# Nanobody variants against uroporphyrin-III C-methyltransferase

The target was uroporphyrin-III C-methyltransferase: MIYIKRIYDKYTPEEGFRVLVERLWPRGISKEKAHIDLWMKDIAPSTELRKWFNHEDEKWEEFVKRYTIELSGNEEIGKLKELVKEHTKVTFVYSARNVEHNSAVALKNIVESIDSHIS

Starting nanobody, numbered sequentially along the chain: QLQLVESGGGLVQAGGSLRLSCTASGSTPPDGWFRQGPGKEREFVAYISSVDGNTYYADSVKGRFTISRDNAKNTLYLQMNSLKSEDTAVYYCAAFDVSRGHFILVWGKGTRVTVSS

Backbone model:
């Protein structure tokens, strides 16, 4: 199962394997306090895509489409899929304030969509 | 409900050309093509952005395939030139459907392309 949690929210041990899916380490939290098991910075959207999106909700659909295209050529996607298979619970950790339209939500949707369409 | 119908597949000699079409029955336009070769996983082929019209291609098809869209007909095209035997696959049209507030990647049933030597 894939879950999503903001890094600034209170950590609980029940979150399973915690993967930080941000390109840059979030401000204001130490690695000791973050309880991140793996930092996958290269799975995050490109800097260009993130800057183009600029947290603008009206761009959400196109952001997810472009992120899907980036991930199709991304070597880290296979590693992420193996982690999701190896653990009962994986939590994608993000830093953005928008809980509905962030890169972790997009990544979860993309990974789950690929799995549902494999024949 | 979004439905995607691909057409234009067939048997073609290496070096030949085909044009695939995809028509969508909903408000969400199709944006991309994927393919699945024999014994292989489905792979990305081409994407065209509805925001700026930029196109994106898999390395294996760059310079040979061209994606385009006719918004008036709600139809997506894939022009395939200089076809090779490794292009043999079922080709799928794809769209992103956001019905019910969820993002879902939707596929057509596919059209078969066979490239003979």
């Amino acid at each position: 199962m894939i879950y999503i949690k903001r890094i600034y929210d209170k950590y609980t041990p029940e979150e399973g394997f915690r993967v930080l899916v941000e390109r840059l380490w979030p401000r204001g939290i130490s690695k000791e306090k973050a309880h991140i098991d793996l930092w996958m910075k290269d799975i995050a959207p490109s800097t260009e895509l993130r800057k183009w999106f600029n947290h603008e909700d009206e761009k959400w659909e196109e952001f997810v489409k472009r992120y899907t295209i980036e991930l199709s050529g991304n070597e880290e996607i296979g590693k992420l899929k193996e982690l999701v298979k190896e653990h009962t619970k994986v939590t994608f950790v993000y830093s953005a304030r928008n809980v509905e339209h962030n890169s972790a939500v997009a990544l979860k949707n993309i990974v789950e969509s690929i799995d549902s369409h494999i024949s | 409900q979004l439905q995607l119908v691909e057409s234009g597949g067939g048997l073609v000699q290496a070096g030949g050309s085909l044009r695939l079409s995809c028509t969508a029955s909903g408000s969400t336009p199709p944006d991309g093509w994927f393919r699945q070769g024999p014994g292989k996983e489905r792979e990305f082929v081409a994407y065209i952005s509805s925001v700026d019209g930029n196109t994106y291609y898999a390395d294996s098809v760059k310079g040979r395939f061209t994606i385009s869209r006719d918004n008036a007909k709600n139809t997506l095209y894939l022009q395939m030139n200089s076809l090779k035997s490794e292009d043999t696959a079922v080709y799928y049209c794809a769209a992103f459907d956001v019905s019910r507030g969820h993002f879902i990647l939707v596929w057509g049933k596919g059209t078969r392309v066979t490239v003979s030597s």

All structures and binding effects reported here were computed rather than measured.

## CDR3 and CDR2 on the target's helices

The first step was Phe96Asn, in the binder's CDR3, where the phenylalanine lay against Lys65 and Thr68 of a target helix. Once this mutation was in the sequence, predicted affinity was lower, and the starting design remained the incumbent. The variant could not be placed reliably on the target, so loss of the ring's packing was only a plausible explanation.

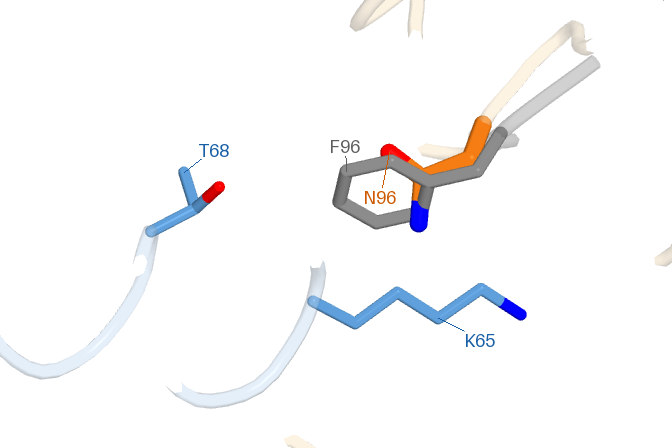
Phe96Asn beside target Lys65 and Thr68, with the old side chain in gray, the new one in orange and target residues in blue. The close-ups each come from a single predicted structure, whose polar contacts are dashed; only those that persist from model to model count as bonds in the text.

Phe96Thr replaced the same ring, on target Lys65 and Thr68, with a short, branched side chain. Predicted binding was impaired. Again no dependable arrangement of the complex emerged, and threonine was probably too small to cover the same surface.

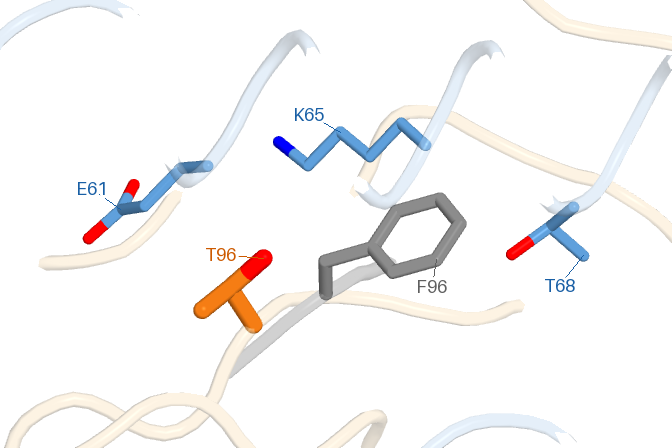
Phe96Thr with target Glu61, Lys65 and Thr68.

In CDR2, Asp52Asn neutralized an aspartate that formed a salt bridge with target Arg66. When it was modeled, the stability of the complex was essentially unaffected, and the incumbent was kept. The asparagine found no lasting partner and the binder shifted, which suggested that the salt bridge was dispensable.

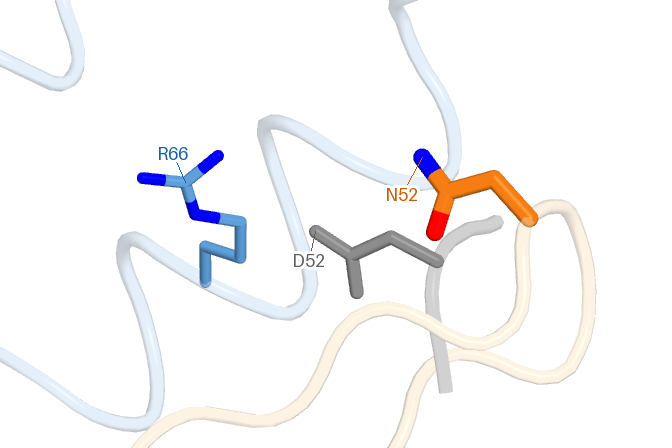
Asp52Asn with target Arg66.

Phe103Leu changed a CDR3 residue that rested on target Val64 and Asn109. The mutation raised predicted affinity, and this variant became the incumbent. The binder repositioned, with the leucine against target Thr68, Ile110 and Ser113 and its backbone hydrogen-bonded to that of the strand residue Ile114. Binder Val98 also gained contact with target Val64. The smaller side chain may have let CDR3 settle closer to the strand.

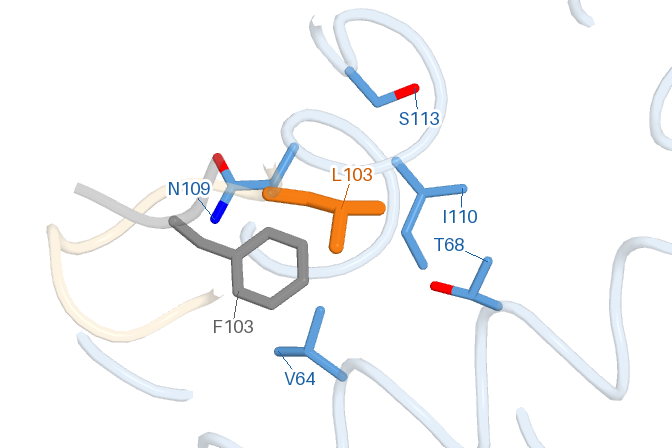
Phe103Leu with target Val64, Thr68, Asn109, Ile110 and Ser113.

## The target helix from Glu62 to Ile69

Ser49Gln lengthened a CDR2 serine that hydrogen-bonded to target Glu62 and Arg66. Under this mutation, computed affinity moved downward. Glutamine still bonded to Glu62 and packed against it, but the binder shifted. Its Leu103 gained target Val64, while its Val51, Asp52 and Phe96 lost their contacts with target Glu62, Arg66 and Ile69, respectively. The extra length probably displaced these residues from the helix.

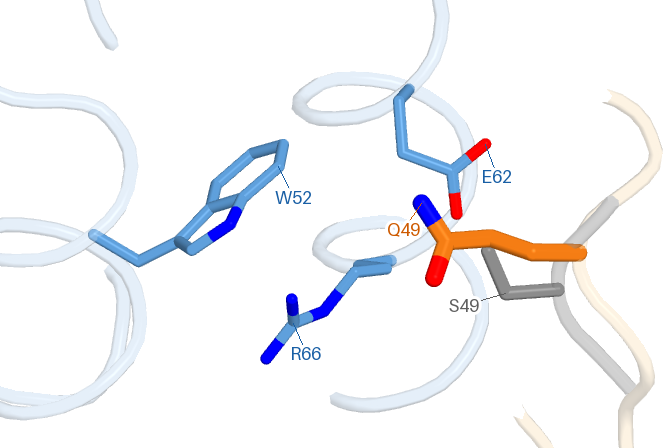
Ser49Gln with target Trp52, Glu62 and Arg66.

Ser49Gly removed the same side chain, including the hydroxyl that engaged target Glu62 and Arg66. With glycine in the sequence, expected affinity was lower. Glycine only grazed Glu62, and the binder moved so that its Ser50 hydrogen-bonded to target Lys65 and its Leu103 met target Val64. These gains apparently did not make up for the serine's hydrogen bonds.

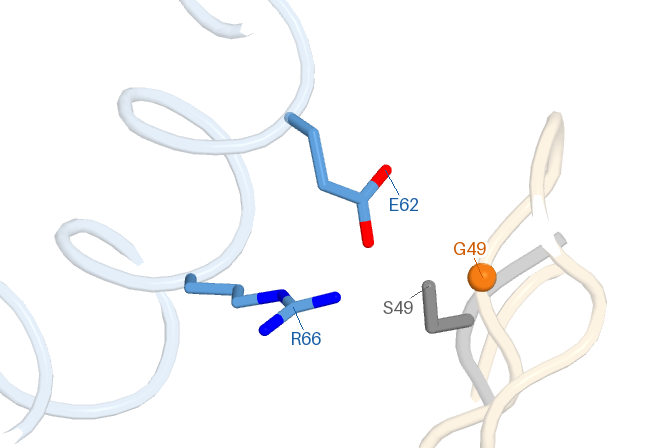
Ser49Gly with target Glu62 and Arg66.

Asn54Val altered a CDR2 residue that made only glancing contact with target Arg66. Predicted binding was improved, and the mutation joined Leu103 in the incumbent. Valine touched Arg66 just as lightly, so the contacts did not explain the gain.

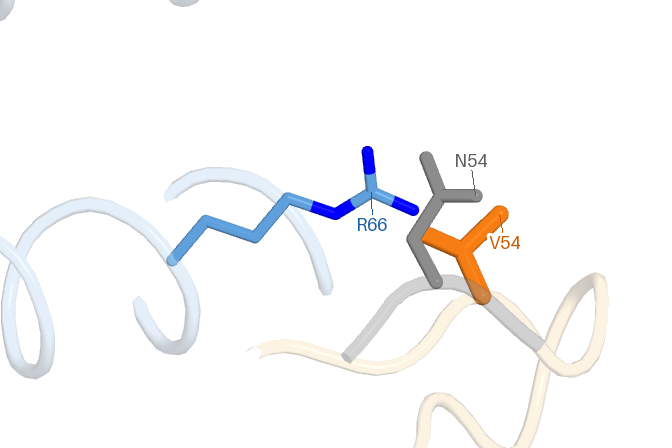
Asn54Val with target Arg66.

The next step, Phe96Gln, replaced the CDR3 ring, which now covered target Lys65, Thr68 and Ile69. When it was modeled, the complex was destabilized. Glutamine retained only the contact with Lys65, suggesting that a flexible polar chain was a poor substitute for a broad hydrophobic face.

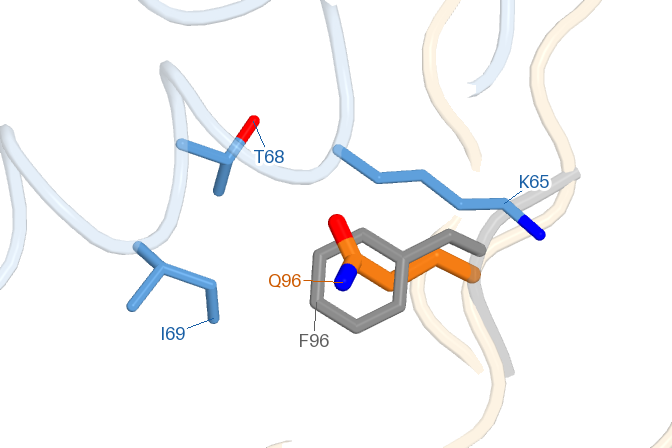
Phe96Gln with target Lys65, Thr68 and Ile69.

Asp52Tyr exchanged the CDR2 aspartate, which paired with target Arg66 but also lay near the like charge of target Glu62. The mutation left predicted affinity about the same and was not carried forward. Tyrosine packed against the target's Trp52 and Glu62. New packing and relief of repulsion may have balanced the lost salt bridge, although the asparagine result had already implied that the charge offered little net benefit.

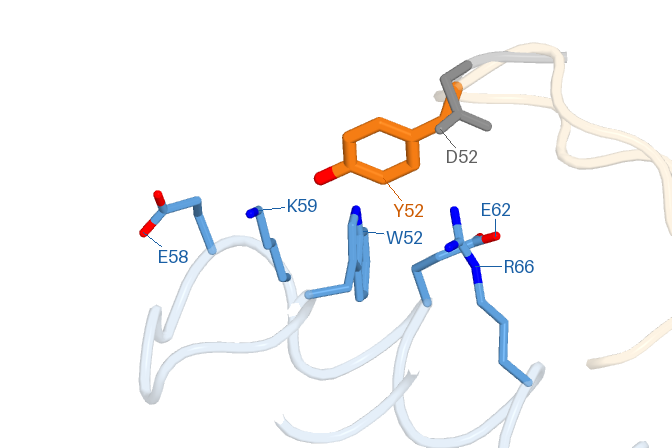
Binder Asp52Tyr with target Trp52, Glu58, Lys59, Glu62 and Arg66.

Val51Ser put a small polar residue in place of the CDR2 valine that leaned on target Glu62. Under this mutation, modeled affinity fell. Serine scarcely reached Glu62, although the backbone of binder Gly101 gained a hydrogen bond to target Asn109. Valine probably supplied useful packing against the aliphatic part of the glutamate.

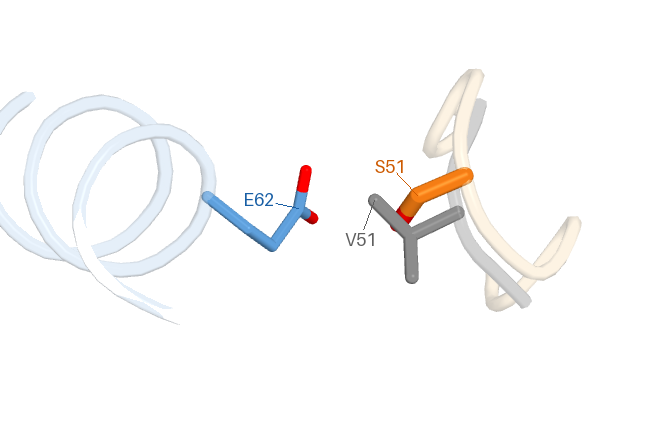
Val51Ser with target Glu62.

## The helical surface and the adjoining strand

Leu103Tyr introduced an aromatic ring where the CDR3 leucine contacted target Thr68, Asn109, Ile110 and Ser113. Once tyrosine was in place, predicted affinity was lower. It packed against target Trp60, Glu61, Val64 and Asn109, hydrogen-bonded to Trp60, and made backbone hydrogen bonds with Asn109 and Ser113. However, binder Val98 lost its packing on target Val64 and Lys65. As with phenylalanine, a ring here seemed to occupy Val64 at the expense of Val98.

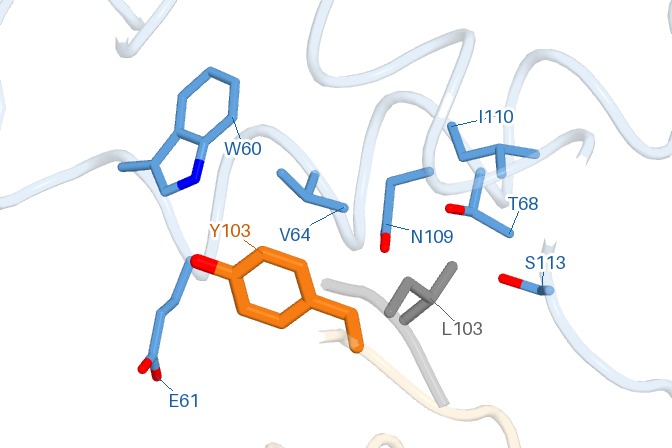
Leu103Tyr with target Trp60, Glu61, Val64, Thr68, Asn109, Ile110 and Ser113.

Ser49Ile placed a branched hydrophobic residue where the CDR2 serine hydrogen-bonded to target Glu62. Predicted binding was severely impaired. No reliable binding geometry was obtained, but isoleucine lacked the hydroxyl and probably crowded the charged glutamate with nonpolar bulk.

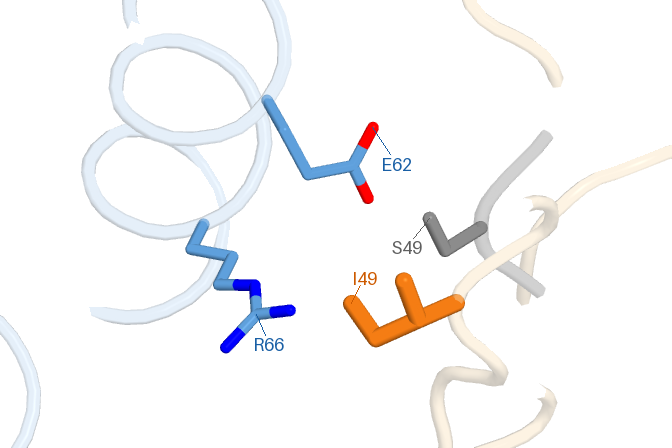
Ser49Ile with target Glu62 and Arg66.

At the edge of CDR2, Tyr56Arg replaced a tyrosine that lay against target Arg66. When it was modeled, the complex was about as stable as before, and the incumbent kept its tyrosine. The new arginine sat near the like charge of Arg66. The contacts did not explain this tolerance, though solvent may have screened the repulsion.

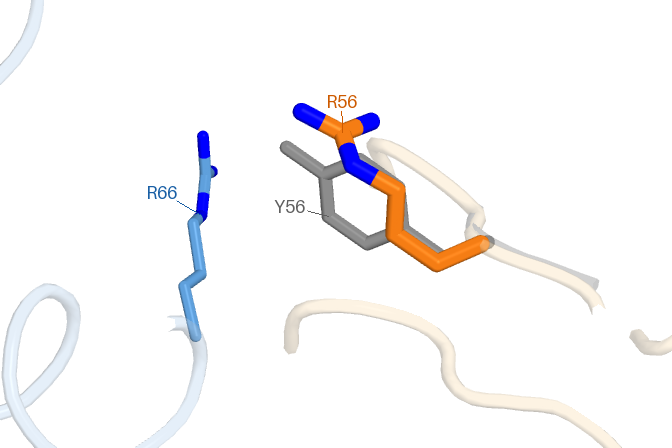
Tyr56Arg with target Arg66.

Phe96Thr was then repeated in the incumbent carrying Val54 and Leu103, where the ring spanned target Lys65, Thr68 and Ile69. It lowered predicted affinity sharply. Threonine contacted only Lys65, through packing and a backbone hydrogen bond, and binder Val98 lost its own contact with that lysine. The ring therefore appeared both to cover the helix and to support nearby CDR3 packing.

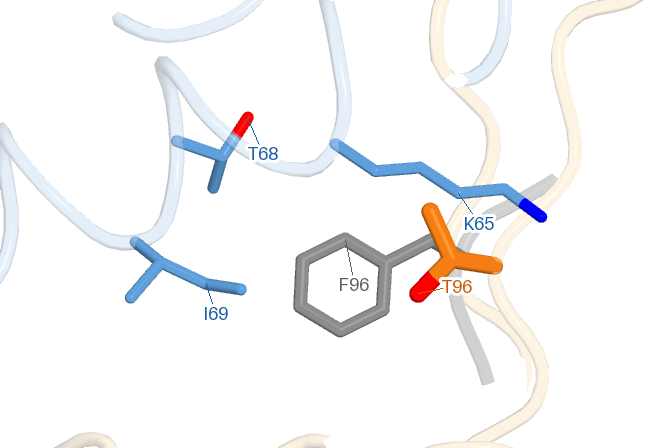
Phe96Thr with target Lys65, Thr68 and Ile69.

In CDR1, Asp31Glu added a methylene group to the residue that formed a salt bridge with target Lys65. Under this mutation, expected affinity moved downward. The bridge survived, but the longer acid approached target Glu62. Binder Tyr47 lost its packing on target Lys65, and binder Val98 lost target Glu61 and Val64. Repulsion and lost packing probably outweighed new contacts from binder His102 and Leu103 to target Asn109 and Glu61, respectively.

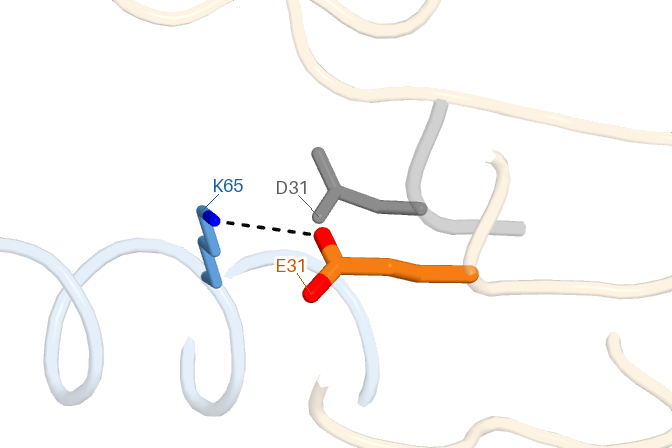
Asp31Glu with target Lys65.

Leu105Met changed a residue late in CDR3 that only brushed target Ser113 and Ile114. Once methionine was in the sequence, predicted affinity was higher, and the variant became the incumbent. Its backbone hydrogen-bonded to the backbones of target Ile114 and Ser116. Because these bonds did not involve the side chain, the unbranched methionine probably acted indirectly, letting CDR3 align with the target strand.

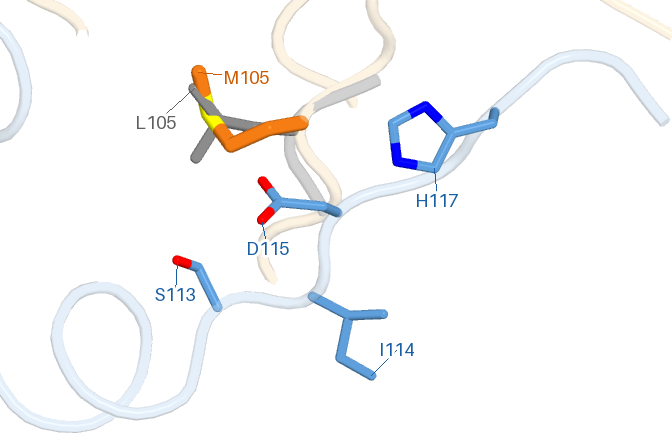
Leu105Met with target Ser113, Ile114, Asp115 and His117.

## The interface as a whole

The best design combined Asn54Val, Phe103Leu and Leu105Met and was predicted, with a confidently modeled interface, to bind far better than the start: QLQLVESGGGLVQAGGSLRLSCTASGSTPPDGWFRQGPGKEREFVAYISSVDGVTYYADSVKGRFTISRDNAKNTLYLQMNSLKSEDTAVYYCAAFDVSRGHLIMVWGKGTRVTVSS

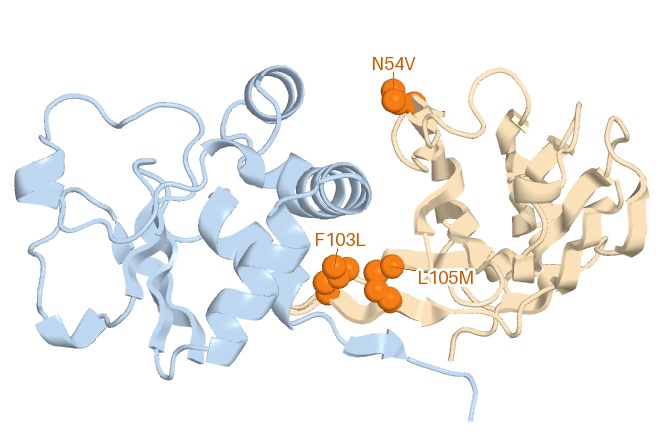
The final complex, with the target in pale blue, the binder in pale orange and the side chains changed by Asn54Val, Phe103Leu and Leu105Met as orange spheres.

The predictions favored a binder that covered the target helix from Glu61 to Ile69 with hydrophobic and aromatic side chains. Binder Phe96 lay on target Lys65 and Ile69, supported along the helix by binder Phe44, Tyr47 and Val98, which were not varied. Short polar residues complemented this packing: aspartate at binder position 31 for target Lys65, and serine at 49 for target Glu62. Valine was preferred at binder positions 51 and 54, whereas 52 and 56 tolerated the replacements tried.

The predictions also favored backbone pairing with the target strand from Ile114 to Ser116, made by binder Leu103, Met105 and the unvaried Trp107. In the binder, they argued against smaller polar residues at 96, either enlarging or removing the side chain at 49, a longer acid at 31, serine at 51 and an aromatic ring at 103.